The binder covers a patch of a CheW-like domain-containing protein from unclassified Nitrosomonadales, where a few strands, several loops and a helix near the end of the chain come together. The target sequence may be just one domain of that protein, and the binder is a helical minibinder of 64 residues.

Target: MDELASVKAVGSEETAISDWLLPSVALDRFEPPEGMVLSDTVEKEAGRYGFRVGSLGLLMQLGVGSEVMELPAIWTLPGAPPWLLGLINLRGNLVPVFELRILLGMEPRVADQKPLVLVFDQGEKAVGILIEDFPVPLSALHALPNLPQLPTALSGHVRTGYVKDSSIWLEFDHSSFFEEINRQVTQ

Starting binder: MKKEYSSSQELIFKLLEFSLEFVKDKLKRGDLNEEDKEFFRIFKDNNFEDARELLRFLIKIKRR

This is the structural model for those sequences.
């Protein structure tokens, strides 16, 4: 009989059916892995995600969907400000990609560095920034009683500062930050 | 009631609008580089009059 065939069929069929028809996928809101967290098991250990813009440590707000990718083809816009890298097509949606280092008045990017793109949110609301390396999971963060002095552009867009192992991580409110950019551009 | 764009789409619209005006000014001076020409060609090839039409076209392109 086909004992090997049944084992093979069960493996492939169950996995496919499970992914398409049940819980995390049953809501059918996504195709790629959900943000930074790929599996149910990892979520309990992940805590918060930190990322770098230059030497600046930023912390993802809880509940923000996001994804990280290698820098894809960028559609540059003539005459655009230097802090706008351009537009990318992410699964049929236009996503603006920003060079946050310029917006924050930080040192220029070194030519031999290959940044990644961190995309916040999904669909029509998505925005991207250049980051230095893949975000890292952080736990056991200790809240700071006071924020350090911030770049002017970040003022009002950082909720809480945290410390872990002598490194500071600033909780970045991307929504308020990019709404302010939008206001400045559309005003 | 007009369908409102998301904040990201509003930003894109204004940037496209700015780029279109920027390229139009360079066209008057005969000063288009290759990137400017490619940007402007999109408008000509699709007979778009303004950035609103371009944005609608780009948004209509769904994933494949």

The binder's first helix lies across the patch, reaching from the target's E124 loop and N182 helix, over strand residues L87, L94 and P96, to the loop running from W75 to G79. Its second and third helices also meet the target around W75. All structures here are computer models, and the effects on binding are predicted from them, with nothing measured.

What happens with S19I, in the binder's first helix? Predicted binding is much weaker than for the starting design. The serine rests against target P78 and hydrogen-bonds to its backbone, whereas the isoleucine variant has no reliable pose to inspect. Isoleucine lacks the hydroxyl and adds a bulky branch, and either could be costly so close to the target's main chain.

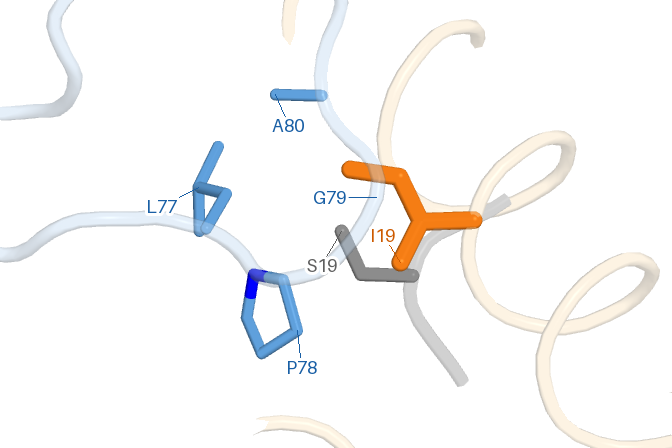
S19I beside target L77, P78, G79 and A80, with the old side chain in gray, the new one in orange and target residues in blue. Each close-up shows one of several predicted models, with close polar atoms joined by dashes; the description keeps to bonds found in a majority of the models.

How does F39L, in the second helix, compare? The calculation disfavors it, so the starting design stays. Binder F39 lies against target W75 and P78, and with leucine the model cannot place the binder with confidence. Aromatic rings pack well against tryptophan and proline, and a smaller, nonaromatic side chain may fill that space less well.

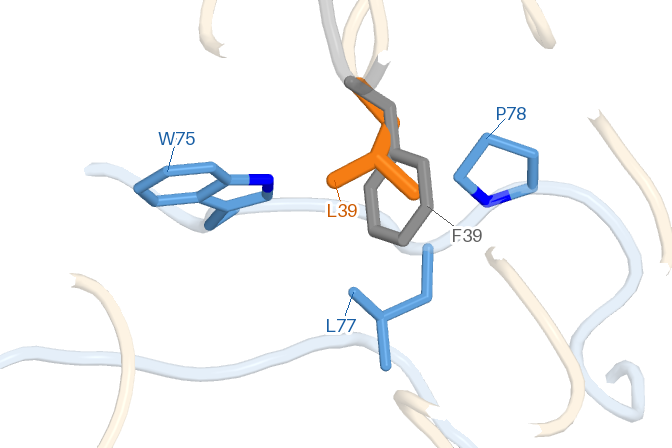
F39L with target W75, L77 and P78.

What about F39W together with Q9D in the first helix? The predicted effect is strongly negative, and again no dependable pose emerges. Binder Q9 touches target E124, so aspartate could bring like charges together. Tryptophan keeps position 39 aromatic but may be too large for the space beside W75 and P78. This variant cannot tell those explanations apart.

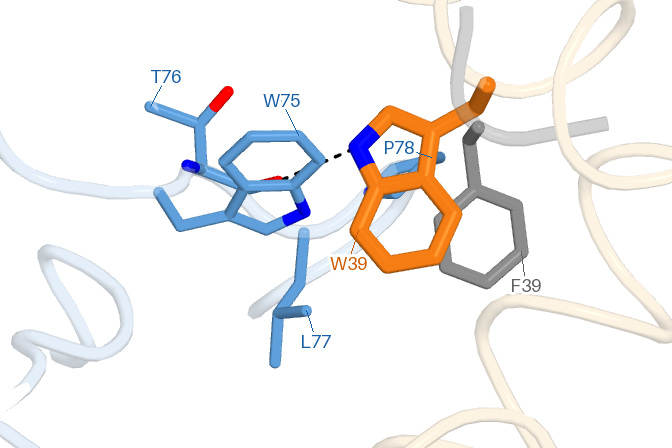
F39W with target W75, T76, L77 and P78.

What does S7L do at the beginning of the first helix? Predicted binding is stronger, and this becomes the best design so far. Binder S7 offers a backbone hydrogen bond to target N182, while leucine lies against F178, E179 and N182, so the gain probably comes from covering more of the target's helix. The binder also shifts. Its L11 trades F98 and V185 for I181, and its K14 leaves T186 and forms hydrogen bonds with N182.

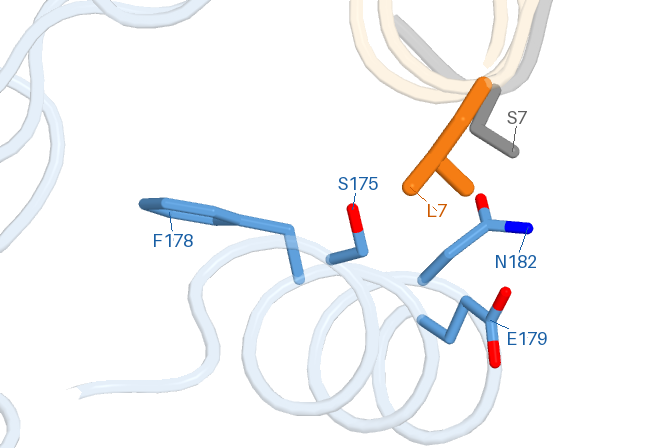
S7L with target S175, F178, E179 and N182.

With L7 in place, how does S19A fare alongside R63S, near the binder's far end? The pair is disfavored by the calculation. Alanine still touches target P78 but cannot hydrogen-bond to its backbone. Binder R63 has no consistent partner, and serine there only grazes N89. The pose moves, bringing binder I59 onto L94 and K62 onto W75. The missing hydroxyl at 19 is a plausible cause, though the two substitutions are not separated here.

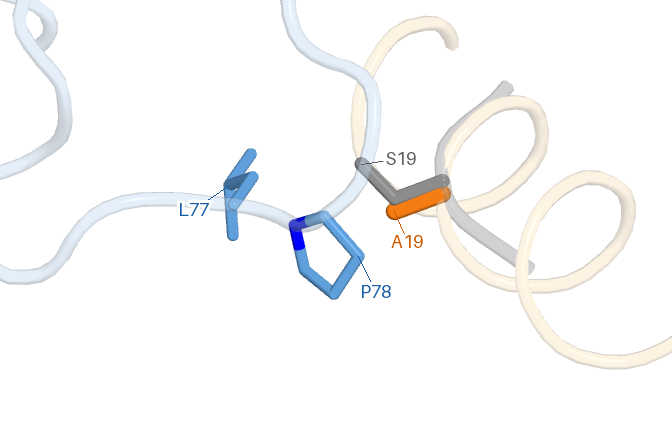
S19A with target L77 and P78.

Does S19I behave any differently in the design that carries L7? Predicted binding is again far weaker. The serine's hold on target P78 gives way to a complex that cannot be modelled with confidence. Every substitution tried at 19 removes the hydroxyl, and the bulky one fares worse than the variant containing alanine, which suggests that both the hydrogen bond and small size matter.

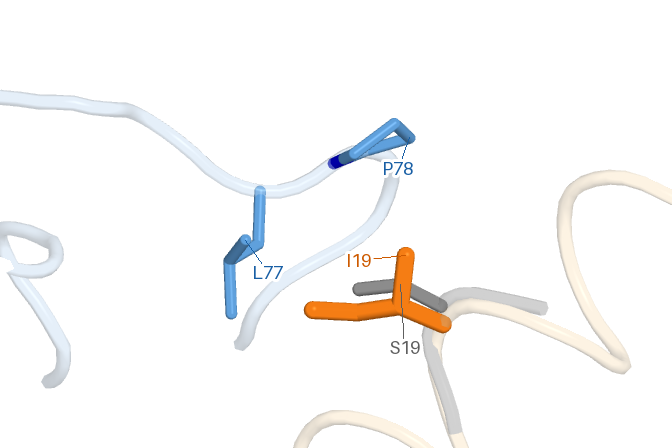
S19I near target L77 and P78, with the variant laid onto the earlier design's pose.

What follows from combining K14E and L16I, both in the first helix? The calculation strongly disfavors them. Binder K14 hydrogen-bonds to target N182 and to the backbones of N182 and V185, and also touches Q187. Glutamate, which cannot donate to backbone carbonyls as lysine can, is left touching only T186. I16 keeps the leucine's contacts with W75 and L77, while a shift returns binder L11 to F98 and V185. The lost hydrogen bonds look the likelier cause, but isoleucine's different shape may contribute.

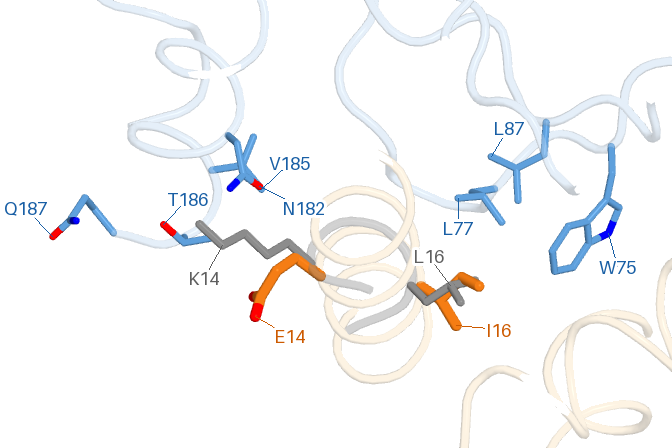
K14E and L16I with target W75, L77, L87, N182, V185, T186 and Q187.

What if R63A is made on its own? Predicted binding is essentially unchanged, and the S7L design remains the best so far. The arginine has no steady contact in that design, and alanine merely brushes target N89. That the arginine can go at no apparent cost points toward S19A as the source of the earlier loss with S19A and R63S.

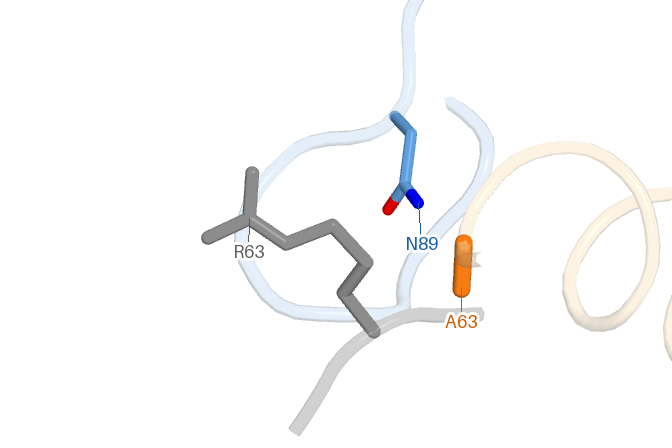
R63A near target N89, with the old binder laid onto the new pose.

Can a substitution as modest as L11I, in the first helix, make a difference? It does: the predicted effect is positive, and I11 joins L7 in the best design so far. Leucine contacts target I181 and N182, whereas isoleucine keeps N182 and reaches F98 on a strand. The two side chains are the same size, so branching nearer the backbone presumably fits this hydrophobic spot better.

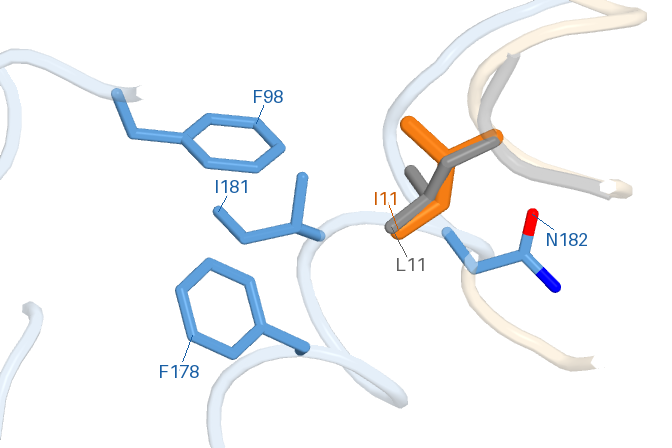
L11I with target F98, F178, I181 and N182.

How does the design respond to S8P, early in the same helix? The calculation has no real preference, and serine stays. Binder S8 touches target K125 and hydrogen-bonds to the backbone of A126. Proline gives up that bond but packs against P96, K125 and V127, and binder L15 picks up P81. The extra packing may offset the lost bond, and proline is often tolerated in a helix's first turn.

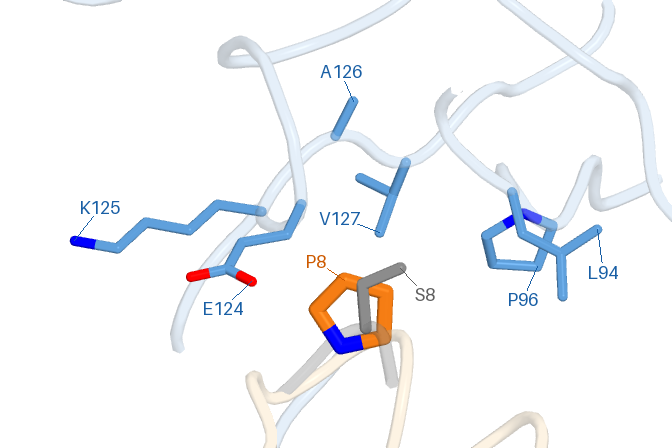
S8P with target L94, P96, E124, K125, A126 and V127.

Does D36E, in the second helix, change anything? The predicted effect is negligible, so it is not kept. Aspartate only skims target P78, and the longer glutamate settles against it. The charge is the same, and a little more contact at the edge of the interface seems to count for little.

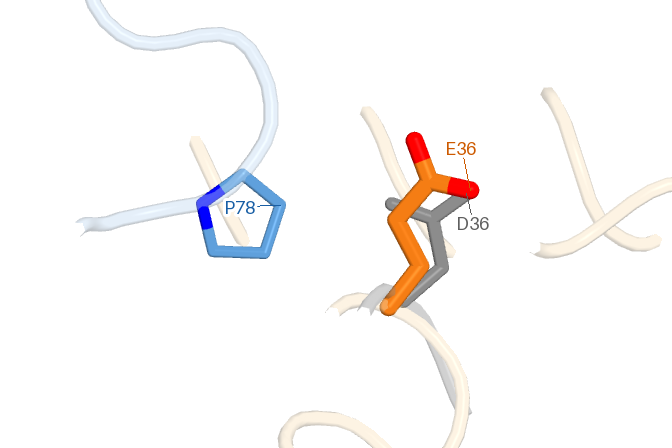
D36E with target P78.

What about its neighbor, with E35Y? Predicted binding stays about level, and glutamate is retained. Binder E35 hydrogen-bonds to target T76, while tyrosine lies against P78 instead. Elsewhere, binder L15 gains P81 and S6 loses its packing against E124. This may be an even trade, or position 35 may simply contribute little.

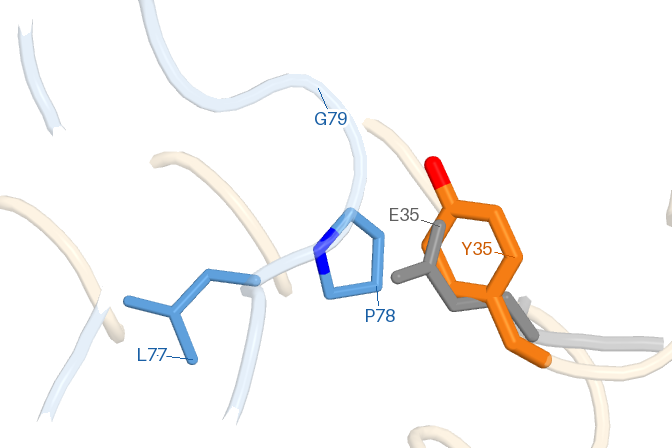
E35Y near target L77, P78 and G79, with the old binder laid onto the new pose.

Back in the first helix, what comes of E10Q? It is neither favored nor disfavored by the calculation and is set aside. Glutamate and glutamine both hydrogen-bond to target N182, and binder E35 comes to rest on P78 in the variant. Either side chain can accept a hydrogen bond from asparagine, so the negative charge appears unnecessary.

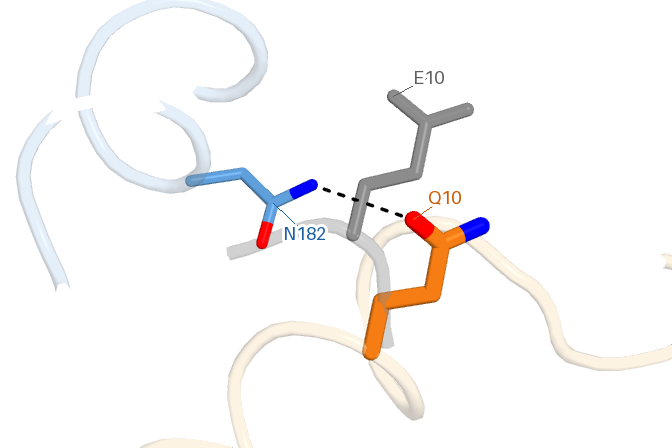
E10Q with target N182.

How does L15M do in the middle of that helix? There is no appreciable change in predicted binding, so leucine remains. Binder L15 sits against target L84, and the longer, more flexible methionine extends to A80 and P81 as well. The pose adjusts, and binder Q9 meets E124. Both hydrophobic side chains seem adequate, and a longer list of contacts need not mean a better design.

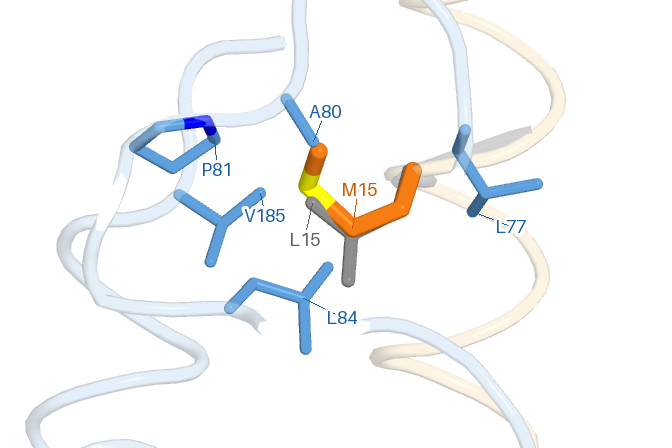
L15M near target L77, A80, P81, L84 and V185, with the old binder laid onto the new pose.

And I12E, one turn earlier? Predicted binding becomes far weaker. Glutamate faces the same target residues as isoleucine, L87, L94 and P96, but these offer a charged group no partner, and burying it there is probably expensive. The binder shifts, with its L16 losing W75 and L77 and its F39 losing W75. A new hydrogen bond from binder K14 to T186 and a contact from Q9 to E124 do not make up the difference.

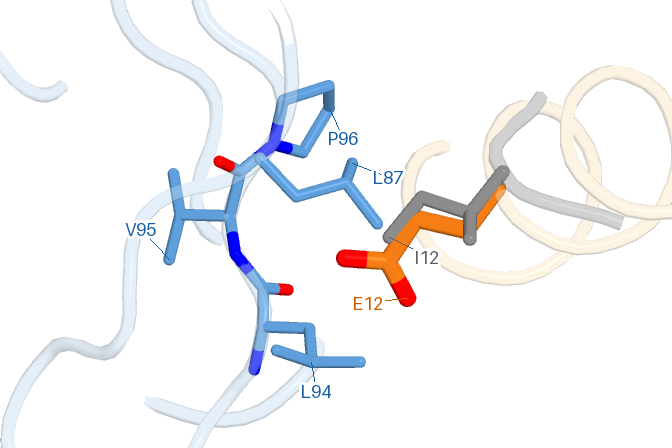
I12E with target L87, L94, V95 and P96.

What results from pairing F18K in the first helix with K62A in the third? The calculation favors this variant, which becomes the best design so far. Binder F18 touches target G79, whereas lysine lies along V185 and hydrogen-bonds to the backbone of T186. Binder K62 has no lasting contact, but alanine packs against L94 and its backbone hydrogen-bonds to N89, perhaps because a small residue can come closer. In addition, binder Q9 gains E124, I11 gains F178 and L15 gains P81. Neither substitution is tested alone, so the credit belongs to the pair.

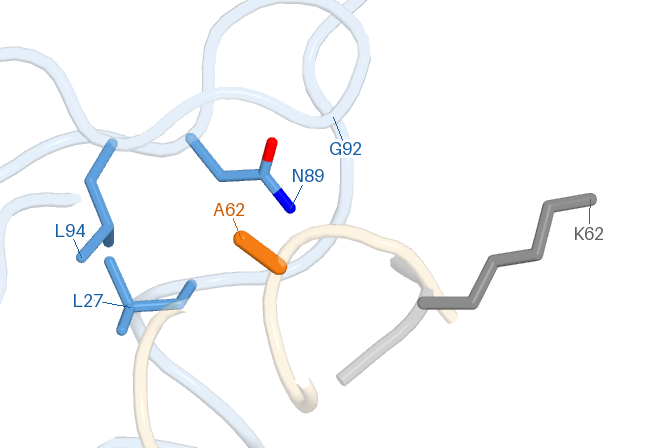
K62A near target L27, N89, G92 and L94, with the old binder laid onto the new pose.

On this background, what does E35D do in the second helix? The predicted effect is close to nil, and it is not adopted. Binder E35 here makes only glancing contact with target P78, and aspartate touches W20 instead. With glutamate, tyrosine and aspartate all faring alike, position 35 looks peripheral.

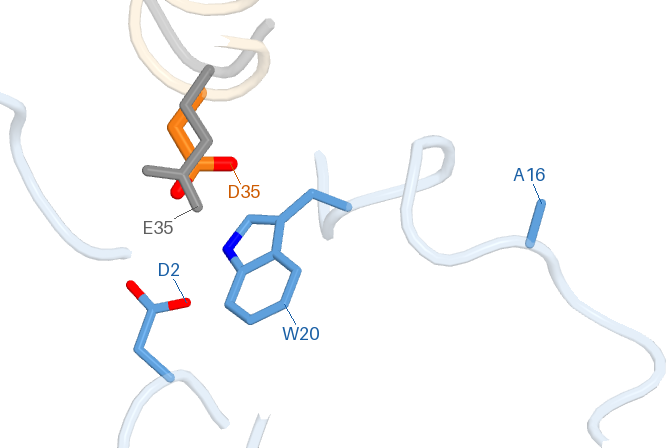
E35D with target D2, A16 and W20.

The best design overall carries S7L, L11I, F18K and K62A. Its predicted binding is much stronger than that of the starting design, and its interface is modelled with confidence.

Final binder: MKKEYSLSQEIIFKLLEKSLEFVKDKLKRGDLNEEDKEFFRIFKDNNFEDARELLRFLIKIARR

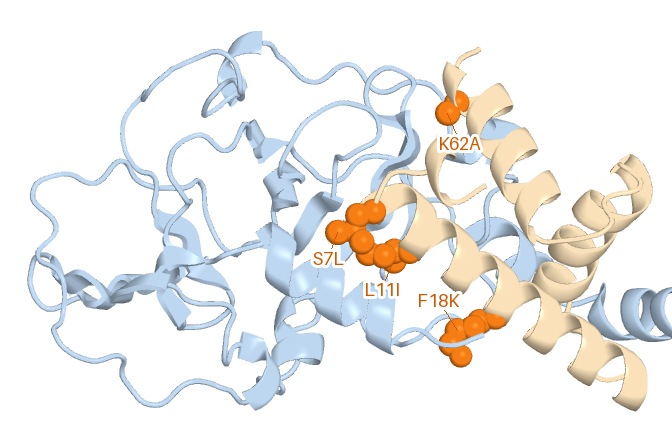
The whole final complex, with the target in pale blue, the binder in pale orange and the side chains that differ from the start as orange spheres.

For this target, the predictions favor a first helix with a well-fitted hydrophobic face: leucine at binder position 7 against target F178, isoleucine at 11 against F98 and F178, isoleucine at 12 over L87, L94 and P96, and leucine or methionine at 15 near L84. Around the target's P78, they favor a small hydrogen-bonding serine at 19 and phenylalanine at 39, which also meets W75.

Along the polar edge, the favored design has lysine at binder position 14 bonding to target N182, lysine at 18 reaching the T186 backbone, and alanine at 62 close to N89 and L94, although each of these is tested only alongside another substitution. Binder positions 8, 10, 35, 36 and 63 tolerate the single substitutions tried, though R63 forms a salt bridge with target E124 in the final model and is not retested there. The predictions argue against burying a charge at 12, putting a bulky nonpolar residue at 19 or swapping the ring at 39 for leucine, and against the combinations Q9D with F39W, S19A with R63S, and K14E with L16I.